# Designing a minibinder against a DUF211 protein

The target was a bacterial DUF211 domain-containing protein. Its binding site spanned several strands, the neighbouring loops and part of a helix, and was rich in acidic side chains.

Target sequence: MNIRRMQLDVDKAITRPDLLELAAAINDVSGVEALNITVAEIDLETVGLEVTVEGKSIDAAQLIRQIEKAGAAVHSIDELVVGDRIIERVPRTR

Starting 72-residue minibinder: QDNLSEEESQAIIRFYVDRGLELAERGNAEERKEIIRLIAAQIPYPRVRKAVARRLRVMATRMNEEDRARRQ

The two are predicted to dock like this:
């Protein structure tokens, strides 16, 4: 299964890991060609992140492991794009 | 939606997080997931529930990583 894009809901403590540290860990994952980390929510002690990765054949298990090893928690996979062609998100029209 | 002051919210968060951590220290990864689910289910305030669950998920992930490191 060649994973082209994944969007993850990731939780971290406000103190660590910092975003650059987390980005470095994700950038080392096999098949990741690009990444985006966007802060979605900030609470007193935690931060909720939207992590998006793109590539041609992303190693999802390694991705999850690298995020956890850095000290953040993967809550859910919110988007998954697989295959030789990319089907972009279909907008809801109503 | 909740009518809690910021001070009340933080006190409730601290209470449930402390309880969850106490239980999680004795468990494994599977038990920690279940503890988080059970603790969150008891919280009637959506914002507080989300904050508690997020905090416990981060701490449980770190406990899992510490456990893994000790076995290696």
């Amino acid at each position: 299964m060649n994973i082209r894009r994944m969007q993850l809901d990731v939780d971290k403590a406000i103190t660590r890991p910092d975003l650059l540290e987390l980005a470095a860990a994700i950038n080392d994952v096999s098949g990741v060609e690009a990444l985006n980390i966007t802060v979605a929510e900030i609470d007193l002690e935690t931060v909720g992140l939207e992590v998006t990765v793109e590539g041609k054949s992303i190693d999802a298990a390694q991705l999850i492991r690298q995020i956890e090893k850095a000290g953040a928690a993967v809550h859910s996979i919110d988007e998954l794009v697989v295959g030789d062609r990319i089907i972009e998100r279909v907008p809801r029209t109503r | 939606q909740d009518n809690l002051s910021e001070e009340e919210s933080q006190a409730i968060i601290r209470f449930y997080v402390d309880r969850g951590l106490e239980l999680a220290e004795r468990g494994n990864a599977e038990e920690r997931k279940e503890i988080i689910r059970l603790i969150a289910a008891q919280i009637p305030y959506p914002r507080v529930r989300k904050a508690v669950a997020r905090r416990l998920r981060v701490m449980a992930t770190r406990m899992n990583e510490e456990d893994r490191a000790r076995r290696q």

The starting binder lay mainly along its third helix, facing target Asp11, the acidic run of Glu41, Asp43 and Glu45, and the region from Arg65 to His75. All structures and outcomes here were computed, and none was measured in an experiment. Each round mutated the best design so far, called the parent, and was judged against it.

## 1. Arg54Asn + Arg57Asn

Arg54Asn + Arg57Asn was predicted to be strongly damaging. In the parent, binder Arg54 formed salt bridges with target Asp11, Glu41 and Asp43, while binder Arg57 also paired with Asp11. The variant could not be placed reliably, probably because short, neutral asparagines could not replace those charged contacts.

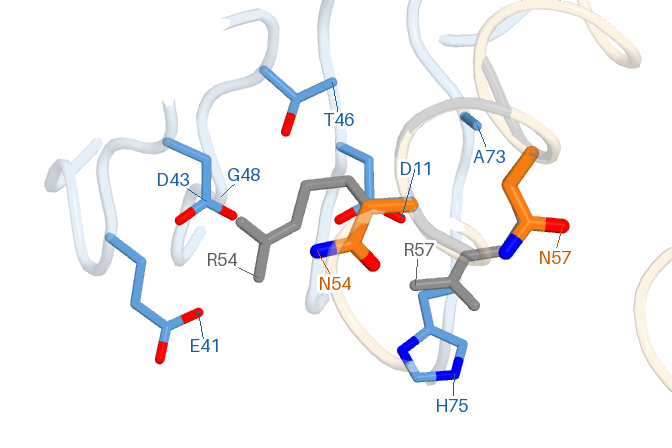
Arg54Asn + Arg57Asn overlaid on the parent's pose near target Asp11, Glu41, Asp43 and His75, with old side chains gray, new ones orange and target residues blue. Dashes in these pictures mark polar contacts in a single prediction; the text goes by what most predictions agree on, which may be fewer bonds.

## 2. Val58Phe

The prediction for Val58Phe was also severely damaging. Binder Val58 had rested against target Asp11 and Lys12, and no dependable arrangement emerged with phenylalanine. The larger ring may have been hard to accommodate among this parent's side chains.

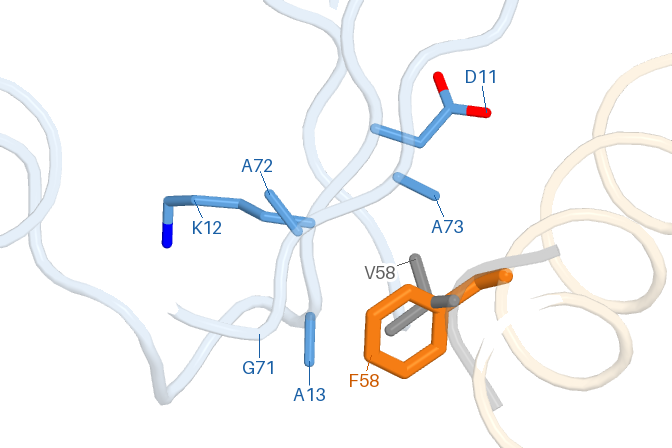
Val58Phe beside target Asp11, Lys12 and Ala13.

## 3. Thr61Val + Glu65Ala

Thr61Val + Glu65Ala was predicted to be damaging. Binder Thr61 had touched target Glu68 and Ala73, while binder Glu65 paired with target Arg65 and lay against Glu68 and Lys69. Alanine's lack of a polar group may have mattered, but the variant's placement was too uncertain to tell.

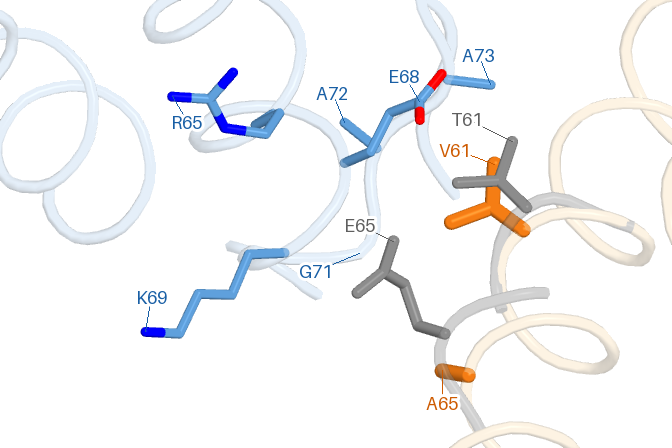
Thr61Val + Glu65Ala near target Arg65, Glu68, Lys69 and Ala73.

## 4. Arg57Trp + Glu65His

Together, Arg57Trp + Glu65His were predicted to be highly damaging. They replaced the side chains that formed salt bridges with target Asp11 and Arg65, respectively. No trustworthy complex resulted, plausibly because the rings were poor substitutes for those charges.

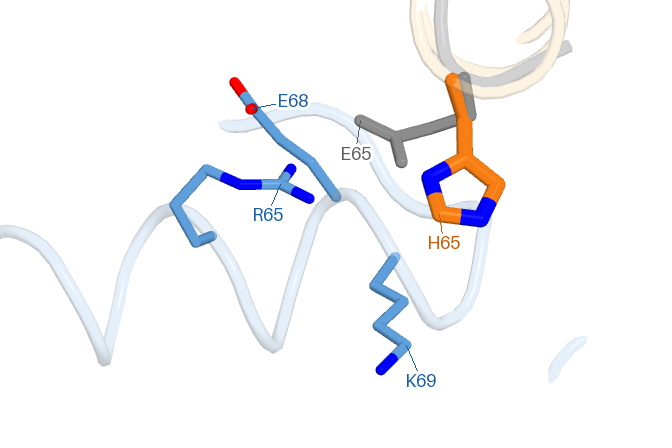
Glu65His overlaid on the parent's pose near target Arg65, Glu68 and Lys69.

## 5. Ala51Ile + Thr61Val + Glu65Asn

Ala51Ile + Thr61Val + Glu65Asn was predicted to be advantageous and became the parent. Binder Ile51 packed against target Asp43, which alanine had only grazed, and binder Val61 added contacts with target Gly71 and Ala72. Binder Asn65 gave up the salt bridge to target Arg65 but hydrogen-bonded to the backbone of Glu68, probably also relieving repulsion from that acid.

These gains apparently outweighed the loss of binder Arg62's hydrogen bonds to the target backbone and of the contact between binder Gln10 and target Leu44. No single mutation could be credited.

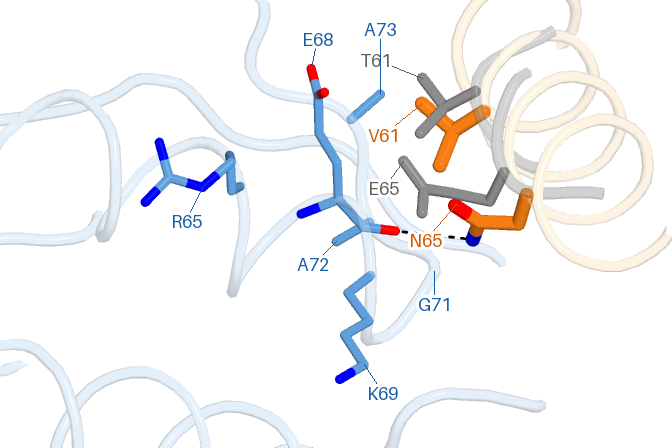
Thr61Val + Glu65Asn near target Glu68, Gly71, Ala72 and Ala73.

## 6. Arg54His + Asn65Asp

A strongly damaging effect was predicted for Arg54His + Asn65Asp, and the binding geometry was unresolved. Histidine, shorter and mostly neutral, probably could not maintain the salt bridges to target Asp11, Glu41 and Asp43. Aspartate also returned a negative charge to the position facing target Glu68.

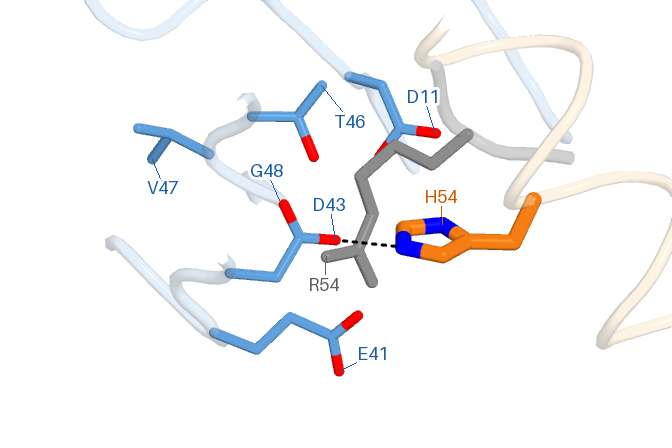
Arg54His among target Asp11, Glu41, Asp43 and Thr46.

## 7. Val58Leu

Val58Leu was predicted to be damaging. Leucine kept the contacts with target Asp11 and Lys12 and reached Thr46 and Ala72, but lost Ala13. Binder Arg55 also lost contact with target Thr46, suggesting that the two binder side chains competed for space.

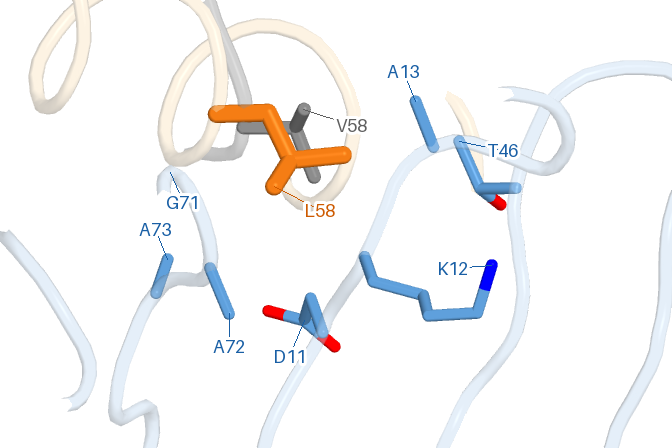
Val58Leu near target Asp11, Lys12, Ala13, Thr46 and Ala72.

## 8. Ile51Arg + Asn65Arg

Ile51Arg + Asn65Arg came out as severely damaging in the prediction, with no reliable docking. Long arginines may have disrupted the packing against target Asp43 or the hydrogen bond to the Glu68 backbone. Adding positive charge near acids was evidently not enough.

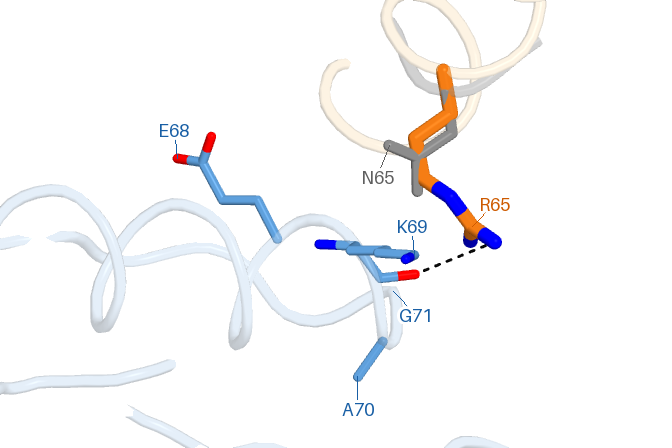
Asn65Arg near target Glu68, Lys69 and Gly71.

## 9. Arg55Val + Arg57Thr + Val58Lys

Arg55Val + Arg57Thr + Val58Lys was predicted to be highly damaging. Binder Arg55 had paired with target Asp43 and Glu45, and binder Arg57 with target Asp11. Both charges were removed, and a lysine replaced the nonpolar residue beside target Lys12. With the binder's position uncertain, these possible causes could not be separated.

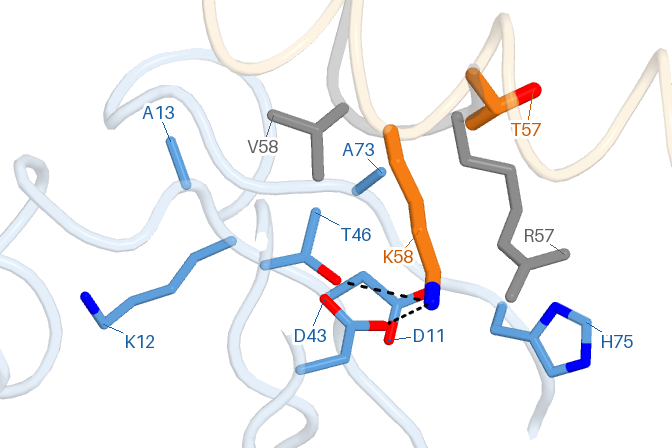
Arg57Thr + Val58Lys near target Asp11, Lys12, Ala13 and His75.

## 10. Lys50Phe + Arg54Ala + Asn65Tyr

For Lys50Phe + Arg54Ala + Asn65Tyr, the predicted effect was strongly damaging. Binder Lys50 and Arg54 had both paired with target Glu41, and Arg54 also with Asp11 and Asp43. No credible complex formed, perhaps because these acids lost partners or because tyrosine fitted poorly against the target's Glu68 backbone.

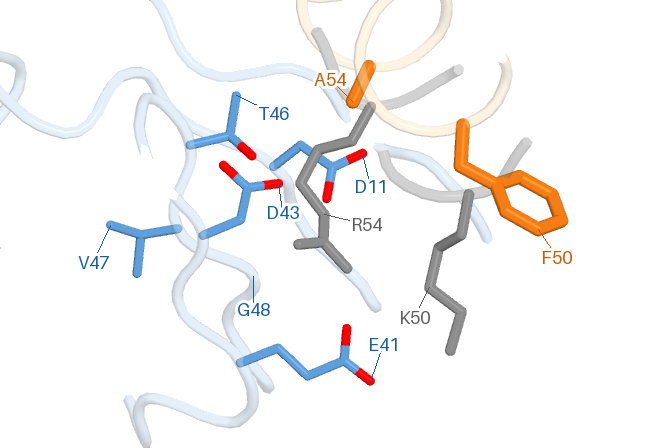
Lys50Phe + Arg54Ala near target Asp11, Glu41 and Asp43.

## 11. Ile51Val + Arg54Lys + Val58Leu

Ile51Val + Arg54Lys + Val58Leu was predicted to be damaging. Binder Val51 lost steady contact with target Asp43. Binder Lys54 kept salt bridges to target Glu41 and Asp43 but only packed against Asp11. Leucine repeated its contacts from round 7, where it was unfavorable alone, so the lysine was not necessarily responsible.

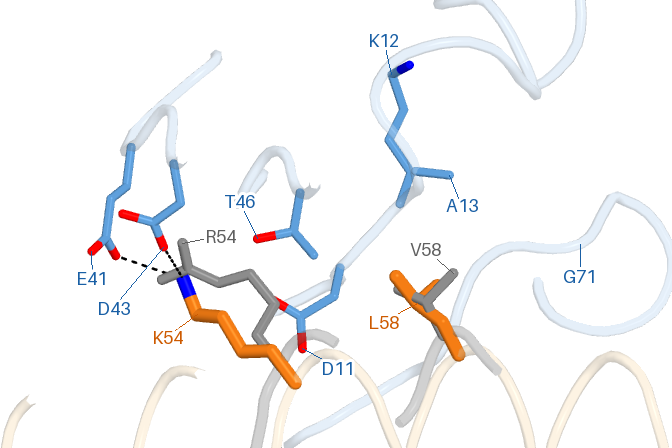
Arg54Lys + Val58Leu near target Asp11, Lys12, Glu41 and Asp43.

## 12. Ile51Trp + Arg54Ser + Arg57Met

The prediction marked Ile51Trp + Arg54Ser + Arg57Met as severely damaging. As in round 1, both arginines that paired with target Asp11 were gone and the binder had no well-defined placement. Lost charge was a likely cause, although tryptophan's bulk near target Asp43 may have contributed.

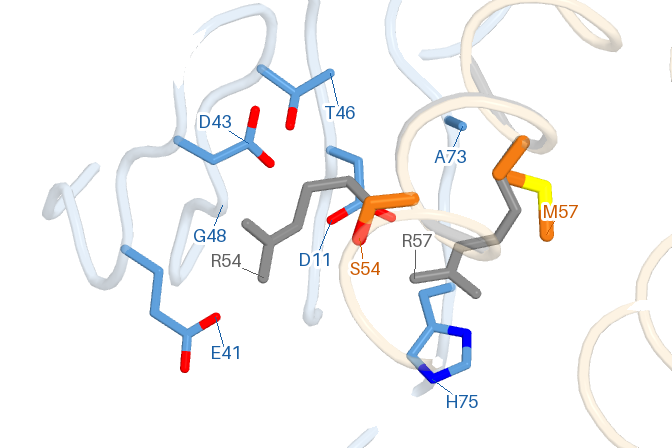
Arg54Ser + Arg57Met overlaid on the parent's pose near target Asp11, Glu41, Asp43 and His75.

## 13. Arg54Lys + Arg55Ile

Arg54Lys + Arg55Ile was predicted to be advantageous, and both mutations were carried forward. Binder Lys54 preserved the salt bridges to target Asp11, Glu41 and Asp43. Binder Ile55 gave up those to target Asp43 and Glu45 but still lay against Glu45, and binder Ile13 gained contact with target Leu44. Charge thus appeared dispensable at position 55.

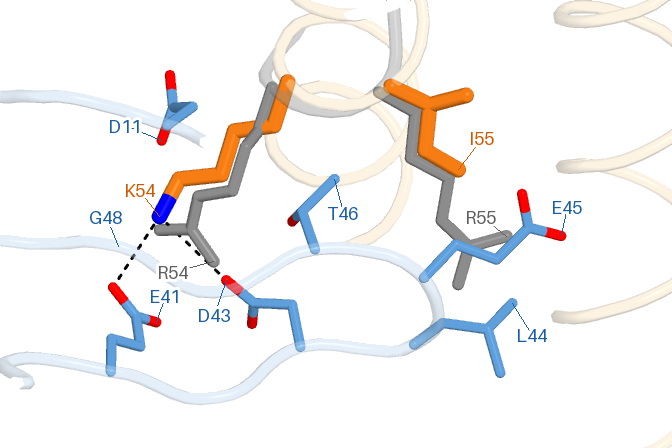
Arg54Lys + Arg55Ile near target Asp11, Glu41, Asp43 and Glu45.

## 14. Val58Phe

On this parent, Val58Phe was predicted to be advantageous and was kept. The ring retained contacts with target Asp11, Lys12 and Ala13 and added Thr46. Binder Arg47 gained a salt bridge to target Asp43 as binder Lys54 lost its own. Binder Arg57 gained a hydrogen bond to target His75, while binder Val61 lost contact with target Ala72.

The same mutation had scored far below its parent in round 2. Replacing binder Arg55 may have freed room near target Thr46, although the two parents also differed elsewhere.

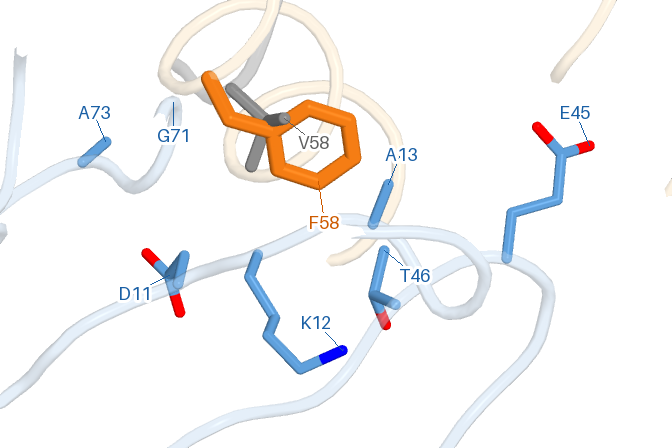
Val58Phe near target Asp11, Lys12, Ala13 and Thr46.

## 15. Asn65Gln

Asn65Gln was predicted to be strongly damaging. Glutamine lost the hydrogen bond to the target's Glu68 backbone and only brushed Glu68 and Lys69, while binder Val61 lost contact with target Gly71. One extra methylene apparently put the amide out of position.

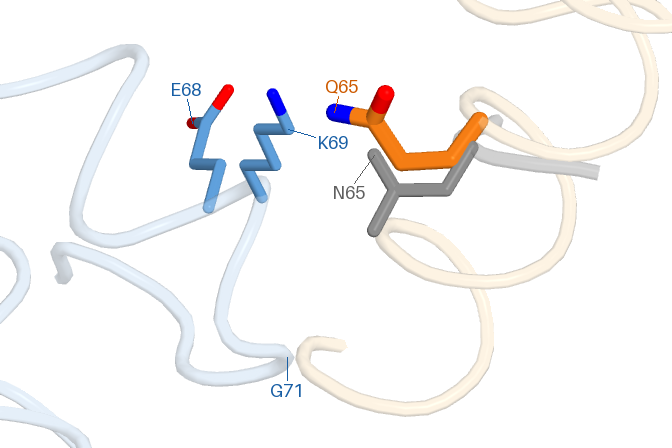
Asn65Gln beside target Glu68, Lys69 and Gly71.

## 16. Arg14Val + Lys50Ser + Arg62Asn

A highly damaging outcome was predicted for Arg14Val + Lys50Ser + Arg62Asn. Binder positions 14 and 50 lost their salt bridges to target Glu45 and Glu41, respectively, and binder Lys54 lost its bridge to target Asp11. Binder Asn62 removed a like charge near target Arg16 but only skimmed Gly71. That relief, and binder Val61's renewed contact with target Ala72, seemingly could not compensate.

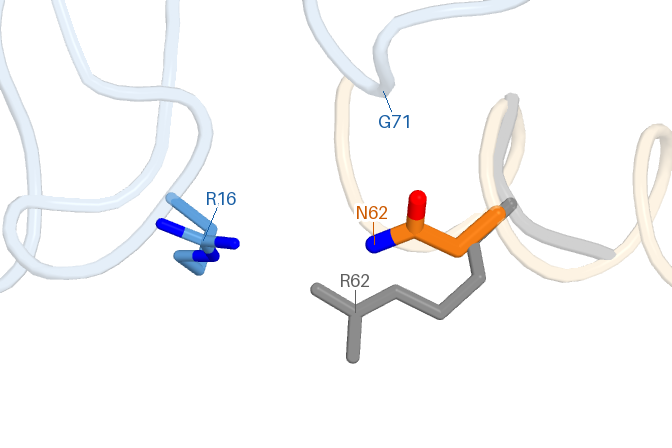
Arg62Asn near target Arg16 and Gly71.

## The best design

The best design came from round 14 and carried Ala51Ile + Arg54Lys + Arg55Ile + Val58Phe + Thr61Val + Glu65Asn. Together these were predicted to be strongly advantageous over the start, with a confidently modelled interface.

Final sequence: QDNLSEEESQAIIRFYVDRGLELAERGNAEERKEIIRLIAAQIPYPRVRKIVAKILRFMAVRMNNEDRARRQ

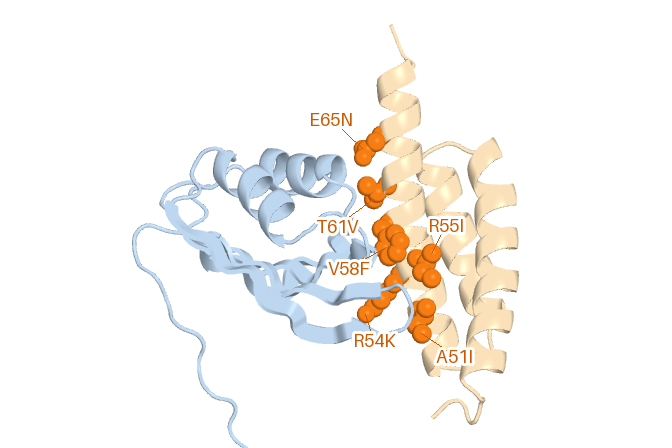
The whole final complex, with the target pale blue, the binder pale orange and side chains that differ from the start as orange spheres.

## What this target wants from a binder

The predictions favored long, positive side chains at binder positions 54 and 57, facing target Asp11 and nearby acids. Lysine or arginine served at 54, and arginine at 57. Every variant that neutralized either position fared much worse, though each carried multiple mutations. Binder Arg14, Arg47 and Lys50 supplied further salt bridges.

Around these charges, the predictions favored nonpolar packing: isoleucine at binder positions 51 and 55 against the target's Asp43 to Thr46 stretch, and valine at 61 against target Glu68, Gly71 and Ala73. Phenylalanine was preferred at 58 only after other positions had changed. Position 65 favored asparagine, whose short amide reached the target's Glu68 backbone.

The predictions argued against leucine at 58, glutamine at 65, arginines at 51 and 65 together, and stripping the positive partners from target Asp11 and Glu41.